# Tuning a minibinder against a putative ester cyclase

The target is a putative ester cyclase from a Chloroflexota bacterium.

Target sequence: MSLQQNKAAIRRFYAEVINKGNLDAMADVFNYDAEMNTTAIPEDPEPEYGIDRLKPAFIKMREAFPGLQATIEDLFGEGDRVVARANFYGHLPGEPNTPGGKHLLWTSVDVFRMHKGKVAEQFGSQDNVHLLRDNGVVPLKVTKPITAMGSTTTGFSTFAPQNPAKGRGTGRSNS

Starting binder: MELVVTHKGERFRVEILEFNGFKIAVIEDERGNVKVFSLRRSKLVDPEDFPSEEEYYAYLITLHLDALDIYRRYKRRR

Here is the predicted structure of the unmutated complex.
């Protein structure tokens, strides 16, 4: 698929799924088994398929933040990858959906791997610093000694999950 | 919980908090810049595949840092 087709699919994801709540468009944008590696779902066992798990998450997100709207600020593509930076605006949980007073809720960076013009994998980062500072959370001075021994570096590639050692389903079947 | 995560030679000071039922990571780089990531579950890994909860969260943080690194590389090309 062309780079422009891949970028168009990502624009459609934001416009239809996020901004309009048109979940029927998910099948046009995502491979059925698409893997969204940084979803907001609170870790219940997933259904067998990516789209089936993602629909409830987007419904919950849109319900939690009245008037939720994403604006794409940067959209880049190269090969089978598309990278998007977006600002998300809306009302805080519990606020009425009034015409004004929307907040910048977070900024996201998402990296999509495309396959046949649809999302096959995603991972990303959601920066909530504005939301937390506006609500008085004070986490900014991490004071642990430099020599703390709990630190870990995994070094994993972002799109290449650990392969056979992950025990893809077989370990559980042999119990 | 407090961690130090090394990612591609840079050290990050990390505090993991709970806010409104969500796990979040407050991450300070070596220059003092702060970012706050929602720690989203990853389907790439099972928490039980890690020796400790700290190592699991450190891995999730590297996924977020990798996404940002990829974005920055693409932005510099433009």
């Amino acid at each position: 698929m062309s780079l422009q087709q891949n970028k168009a699919a990502i624009r459609r994801f934001y416009a239809e799924v996020i901004n309009k709540g048109n979940l029927d468009a998910m099948a046009d944008v995502f491979n059925y088994d698409a893997e969204m590696n940084t979803t907001a779902i609170p870790e219940d066992p997933e259904p067998e398929y990516g789209i089936d798990r993602l629909k409830p998450a987007f419904i919950k997100m849109r319900e939690a933040f009245p008037g939720l709207q994403a604006t794409i600020e940067d959209l880049f593509g190269e090969g089978d990858r598309v990278v998007a930076r977006a600002n998300f605006y809306g009302h805080l949980p519990g606020e009425p959906n009034t015409p004004g007073g929307k907040h910048l809720l977070w900024t996201s960076v998402d990296v999509f791997r495309m396959h046949k013009g649809k999302v096959a994998e995603q991972f990303g980062s959601q920066d909530n610093v504005h939301l937390l500072r506006d609500n008085g959370v004070v986490p900014l001075k991490v004071t642990k000694p430099i020599t703390a021994m709990g630190s870990t570096t995994t070094g994993f590639s972002t799109f290449a999950p650990q392969n056979p050692a992950k025990g893809r389903g077989t370990g559980r079947s042999n119990s | 919980m407090e961690l130090v995560v090394t990612h591609k030679g840079e050290r990050f000071r990390v505090e993991i908090l709970e806010f409104n039922g969500f796990k979040i990571a407050v991450i300070e780089d070596e220059r003092g810049n702060v970012k706050v990531f929602s720690l989203r579950r990853s389907k790439l890994v099972d928490p039980e595949d890690f020796p400790s909860e700290e190592e699991y969260y450190a891995y999730l943080i590297t996924l977020h840092l990798d996404a940002l690194d990829i974005y920055r590389r693409y932005k510099r090309r433009r």

Every structure and outcome here comes from a computer prediction of the interface, and none has been measured.

## 1. Thr6Asn

Q: Binder Thr6, on the first strand, grazes target Thr153. What does asparagine do here?

A: The swap is predicted to be harmless, and the starting design remains the template. The binder shifts, and Asn6 brushes target Met149 and Ser151 instead. One faint contact probably just replaces another.

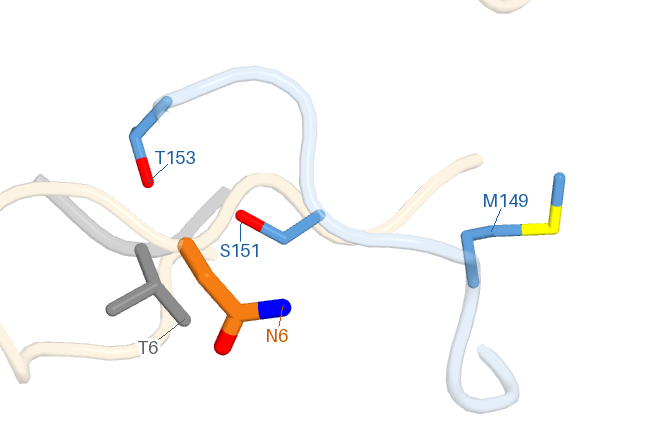
Thr6Asn with target Met149, Ser151 and Thr153, showing the old side chain in gray, the new one in orange and the target's residues in blue. Each close-up shows one of several predicted models, with close polar atoms joined by dashes; the description keeps to bonds found in a majority of the models.

## 2. His64Tyr

Q: On the binder's helix, His64 hydrogen-bonds to the backbone of target Gly124 and rests on Ser125. How does tyrosine fare?

A: It is predicted to be very harmful, so the template stands. No reliable pose emerges. The longer ring may not fit so close to the target's strand.

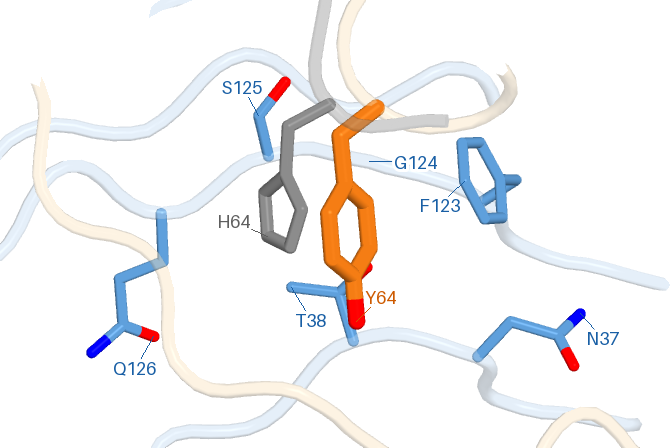
His64Tyr with target Gly124, Ser125 and Gln126.

## 3. His64Asn

Q: What if the same histidine, against target Gly124 and Ser125, becomes asparagine?

A: This mutant ranks higher and becomes the template. Asn64 hydrogen-bonds to target Ser125, and in the shifted pose binder Ser38 gains a backbone hydrogen bond with target Gln126. A compact polar side chain seems to let the two proteins' strands pair more fully.

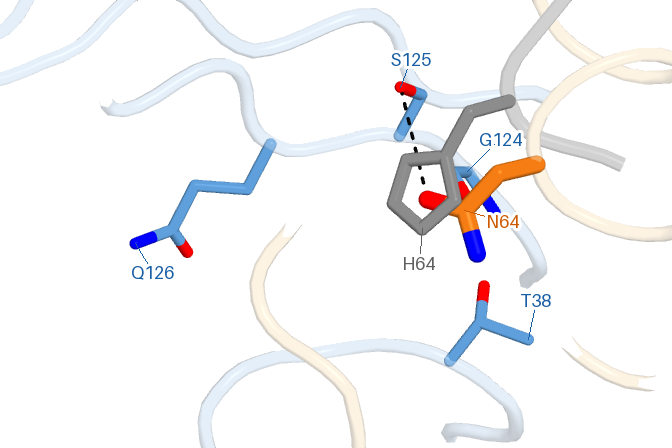
His64Asn with target Gly124, Ser125 and Gln126.

## 4. Tyr74Ile

Q: Late in the helix, binder Tyr74 lies against target Phe76, Glu78, Arg81 and Val83, and hydrogen-bonds to Glu78. What happens with isoleucine?

A: The swap is predicted to diminish binding and is dropped. Ile74 keeps target Phe76 and Glu78 but loses Arg81, Val83 and the hydrogen bond. The short, branched side chain probably cannot reach across this patch.

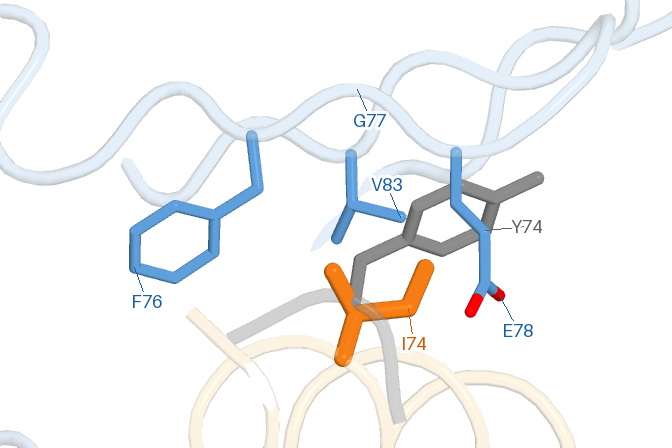
Tyr74Ile with target Phe76, Glu78 and Val83, the old binder laid onto the new pose.

## 5. Leu17Val

Q: Binder Leu17, on the second strand, only skims target Pro139. Does shortening it to valine matter?

A: The mutant ranks about level with the template, which stays. Val17 has no lasting contact with the target, suggesting that the leucine's touch contributes little.

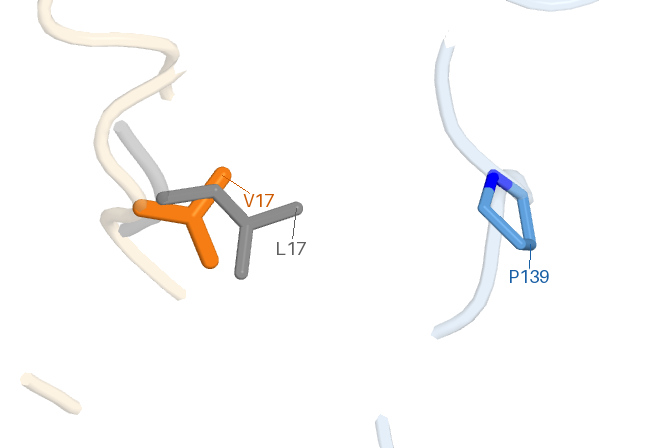
Leu17Val with target Pro139.

## 6. Leu68Pro

Q: In the middle of the helix, binder Leu68 presses on target Val109 and Ser125. What does proline do?

A: It is predicted to diminish binding sharply and is discarded. The complex cannot be modelled with confidence. Proline lacks the backbone NH a helix needs, so it likely distorts the helix while also removing leucine's hydrophobic contact.

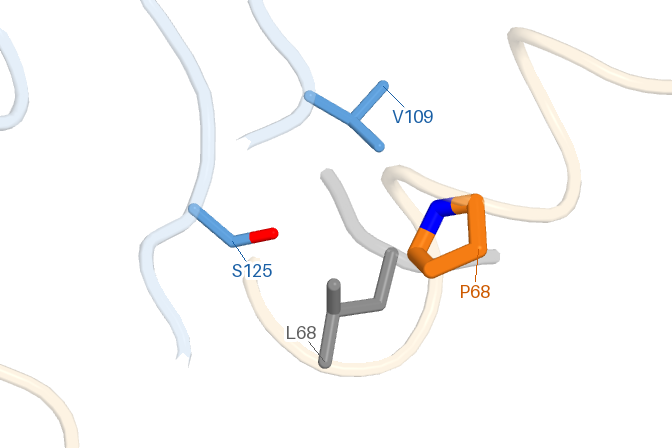
Leu68Pro with target Val109 and Ser125.

## 7. Glu15Asp

Q: Binder Glu15, on the second strand, makes no stable contact with the target. What follows from trimming it to aspartate?

A: No real change is predicted, and the template is kept. Asp15 also stays clear of the target. The charge is preserved, which may be why the swap matters so little.

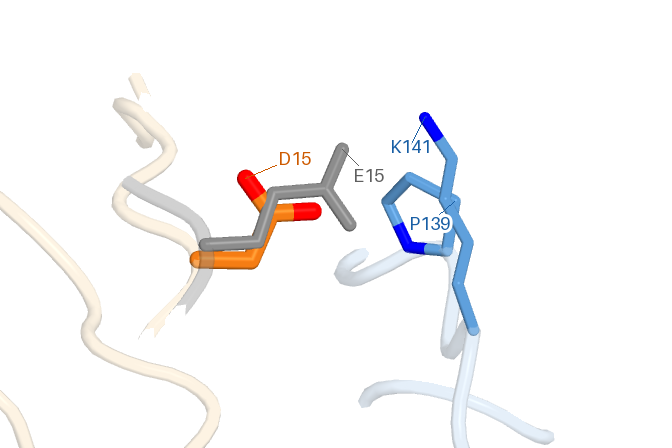
Glu15Asp with target Pro139 and Lys141.

## 8. Arg41Ile

Q: Binder Arg41, in a loop, forms a salt bridge with target Glu43. How does uncharged isoleucine compare?

A: The swap is predicted to be harmless but is not carried forward. Ile41 only brushes target Thr39 and Ala40, while binder Arg40 gains a salt bridge with target Asp110. The new pairing may offset the lost one, or the original may be worth little.

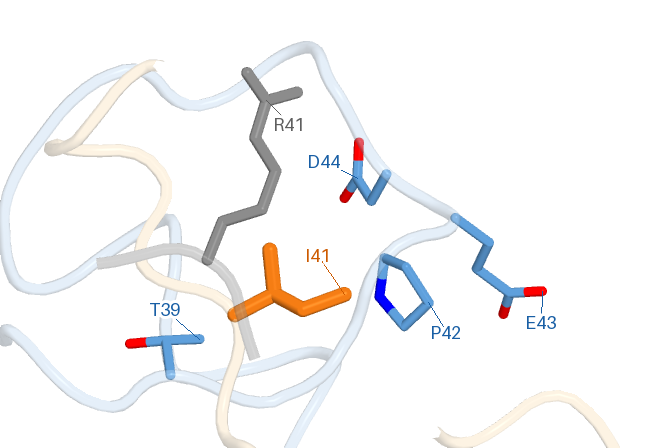
Arg41Ile with target Thr39 and Glu43.

## 9. Tyr71Met

Q: From the helix, binder Tyr71 hydrogen-bonds to target Asp74 and Arg85 and contacts Phe76, Val83 and Val109. What happens with methionine?

A: The mutant ranks far lower, leaving the template in place. It yields no dependable pose. This site mixes hydrophobic and charged residues, and methionine probably cannot replace both a flat ring and a hydrogen-bonding hydroxyl.

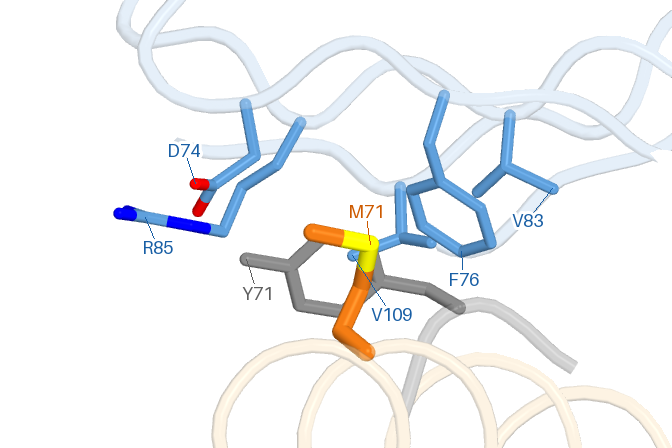
Tyr71Met with target Asp74, Phe76, Val83, Arg85 and Val109.

## 10. Glu55Tyr

Q: Early in the helix, binder Glu55 leans on target Phe156. What does tyrosine bring?

A: It is predicted to be harmful and is set aside. Tyr55 finds no steady partner, the pose moves, and binder Ser38 loses its backbone bond with target Gln126. Replacing the charged side chain may disturb how the binder sits, though the local contacts do not show how.

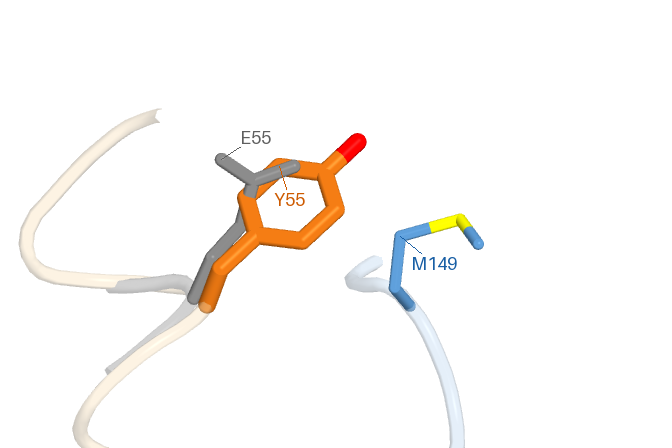
Glu55Tyr with target Met149, the old binder laid onto the new pose.

## 11. Arg40Phe

Q: In the loop after the fourth strand, binder Arg40 touches target Thr39, Ala40 and Ile41. How does phenylalanine do there?

A: The swap is predicted to boost binding greatly, and this mutant is the new template. Phe40 sits against target Thr38, Thr39, Ala40 and Gln126, and binder Val36 gains a backbone hydrogen bond to target Asn128. A rigid, nonpolar ring likely suits this uncharged patch better than a flexible, charged chain.

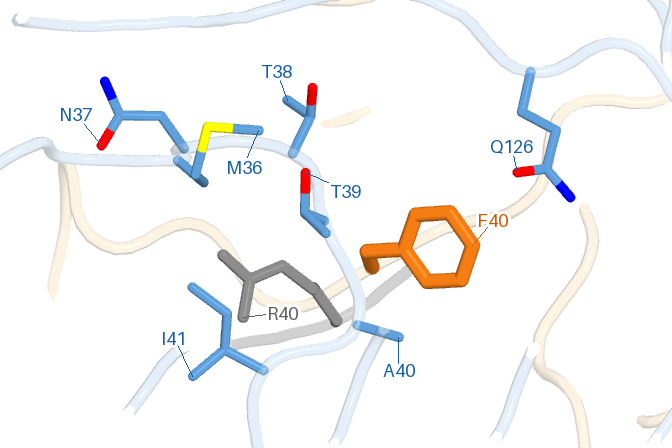
Arg40Phe with target Thr38, Thr39, Ala40, Ile41 and Gln126.

## 12. Ser38Thr

Q: Binder Ser38, on the fourth strand, pairs its backbone with target Gln126 and also hydrogen-bonds to Gln126 and Asn128. What does threonine's extra methyl do?

A: The mutant ranks lower and is not kept. Thr38 retains the backbone pairing and the bond to target Asn128, but loses its other contacts with Gln126. Binder Val36 also gives up a backbone bond to target Asn128. The methyl probably crowds a close fit.

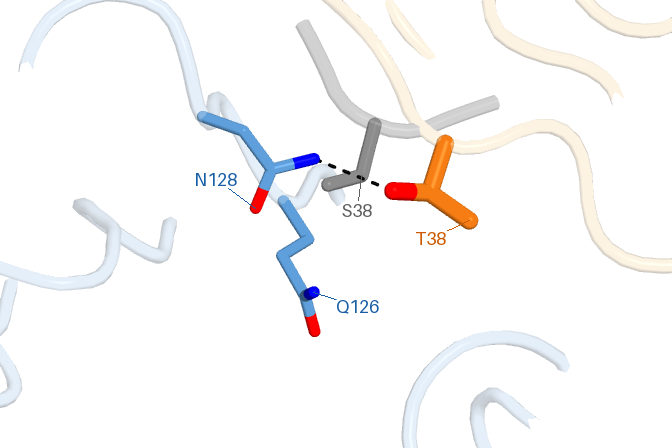
Ser38Thr with target Gln126 and Asn128.

## 13. Glu55Leu

Q: In the current template, binder Glu55 has no consistent target contact. What about leucine at this helix position?

A: The swap is predicted to be very harmful, and the template holds. Leu55 merely grazes target Thr153 and Phe156, while binder Val36 loses a backbone bond to target Asn128. As with tyrosine, removing the charge may unsettle the pose, but the contacts do not explain so large a drop.

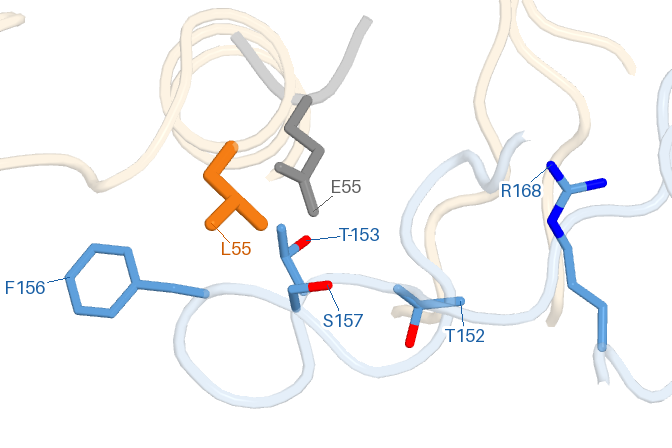
Glu55Leu with target Thr153 and Phe156.

## 14. Val36Ala

Q: Binder Val36, on the fourth strand, makes backbone hydrogen bonds to target Asp127 and Asn128 and touches Asn128, Val129 and Leu132. What happens when it shrinks to alanine?

A: The swap is predicted to be helpful and joins the template. Ala36 lets go of target Leu132 but keeps the backbone bonds. Binder Phe19, Phe22 and Ile24 now reach target Asn135, Phe65 and Asn128, respectively. The smaller side chain may let the binder's sheet settle closer.

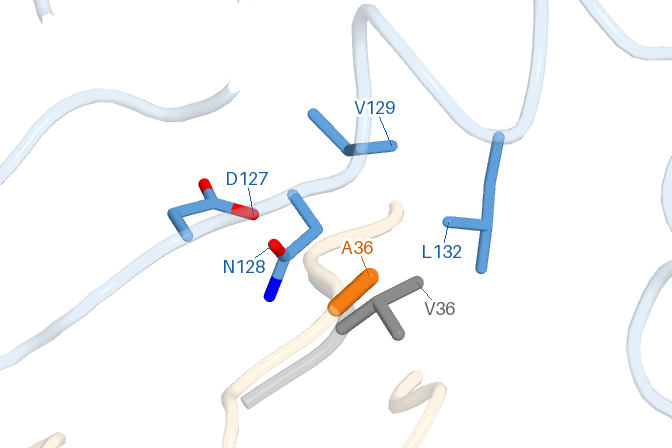
Val36Ala with target Asp127, Asn128, Val129 and Leu132.

## 15. Tyr74Met

Q: Binder Tyr74 now rests on target Phe76, Glu78 and Val83. How does methionine compare?

A: The two rank about the same, so tyrosine stays. Met74 keeps those contacts and adds target Gly77. Unlike isoleucine, it still reaches target Val83, suggesting that length matters more here than a ring.

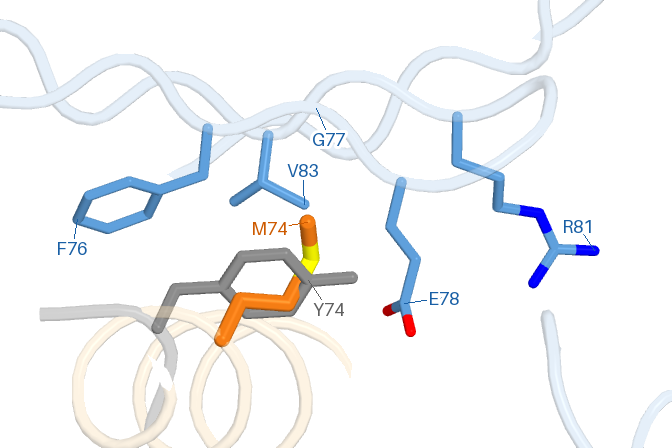
Tyr74Met with target Phe76, Gly77, Glu78 and Val83.

## 16. Phe37Ser

Q: Binder Phe37, on the fourth strand, lies against target Asp127. What does serine do in its place?

A: It is predicted to diminish binding severely and is rejected. Ser37 hydrogen-bonds to the backbone of target Gln126, but the pose shifts, and binder Phe22 and Ile24 lose target Phe65 and Asn128. The ring may brace this strand in a way that a hydrogen bond cannot.

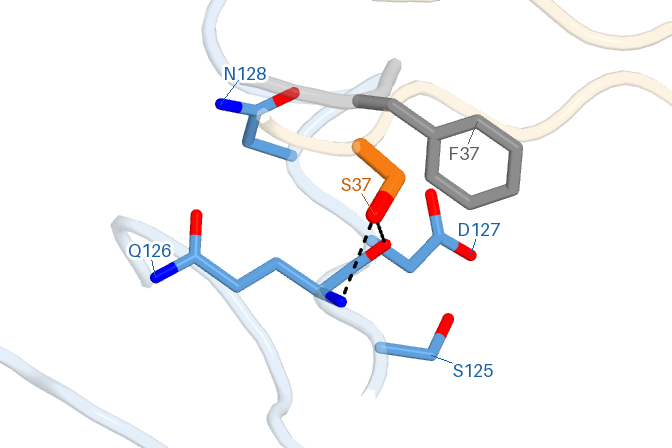
Phe37Ser with target Gln126 and Asp127.

## 17. Glu28Gln

Q: On the third strand, binder Glu28 contacts target Leu140. What changes with its neutral counterpart, glutamine?

A: The swap is predicted to be harmless, and the template is unchanged. Gln28 keeps the contact and adds a hydrogen bond to the backbone of target Leu140. A bond to this loop may gain little over bonding to water.

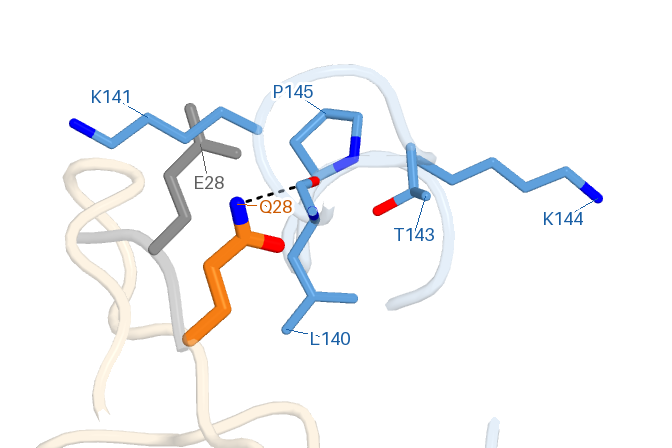
Glu28Gln with target Leu140 and Lys141.

## 18. Lys43Arg

Q: Binder Lys43, in a loop, makes only glancing contact with target Met36. What does arginine do?

A: The mutant ranks alongside the template and is not adopted. Arg43 forms a salt bridge with target Glu35 and touches Pro47. Water probably competes for these charges, limiting what the pairing adds.

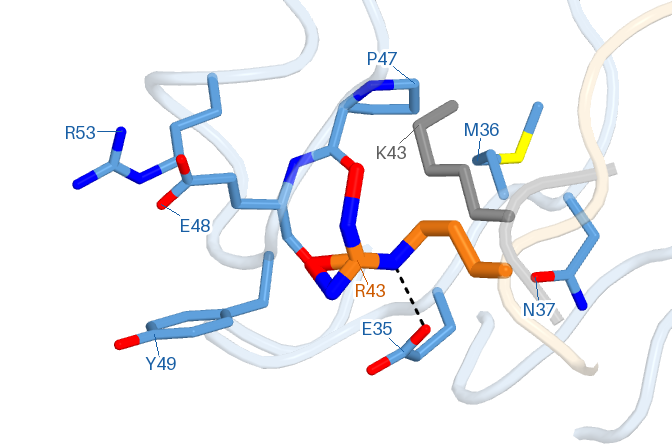
Lys43Arg with target Glu35, Met36 and Pro47.

## What the predictions favor

The best design carries Val36Ala+Arg40Phe+His64Asn. It ranks far higher than the start, and its interface is predicted with confidence.

Final binder: MELVVTHKGERFRVEILEFNGFKIAVIEDERGNVKAFSLFRSKLVDPEDFPSEEEYYAYLITLNLDALDIYRRYKRRR

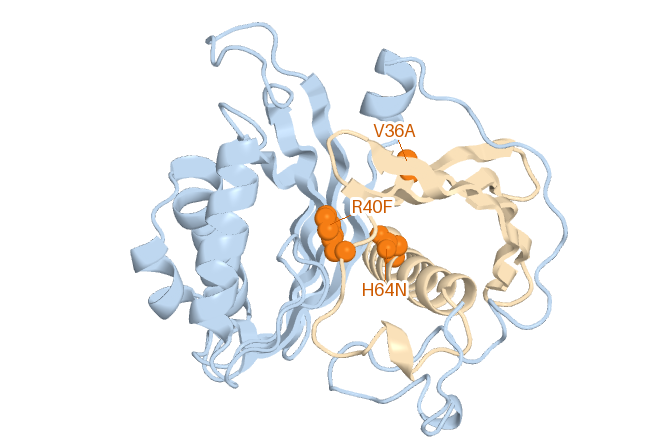
The whole final complex, with the target in pale blue, the binder in pale orange and the side chains of Val36Ala+Arg40Phe+His64Asn as orange spheres.

The predictions favor a binder strand that pairs closely with target Gln126 to Asn128. Small side chains suit binder positions 36 and 38, with alanine and serine ranking above the branched valine and threonine. Between them, Phe37 appears to need its bulk. At binder position 40, an aromatic ring against target Thr38 to Ala40 gives the largest predicted gain.

The binder's helix carries the other main part of the interface. It does best with compact, polar Asn64 beside target Ser125, and with Leu68 kept against target Val109. Tyr71 supplies a ring for target Phe76, Val83 and Val109 and a hydroxyl for Asp74 and Arg85. Binder position 74 favors a long side chain, tyrosine or methionine, that reaches target Val83.

The swaps to avoid put proline in the middle of the helix, a larger ring at 64, or a hydrophobic residue in place of Glu55, or take the ring away from 37 or 71. Extra polar contacts from binder positions 28 and 43 bring no predicted gain; this target appears to reward a close fit along the strand and helix.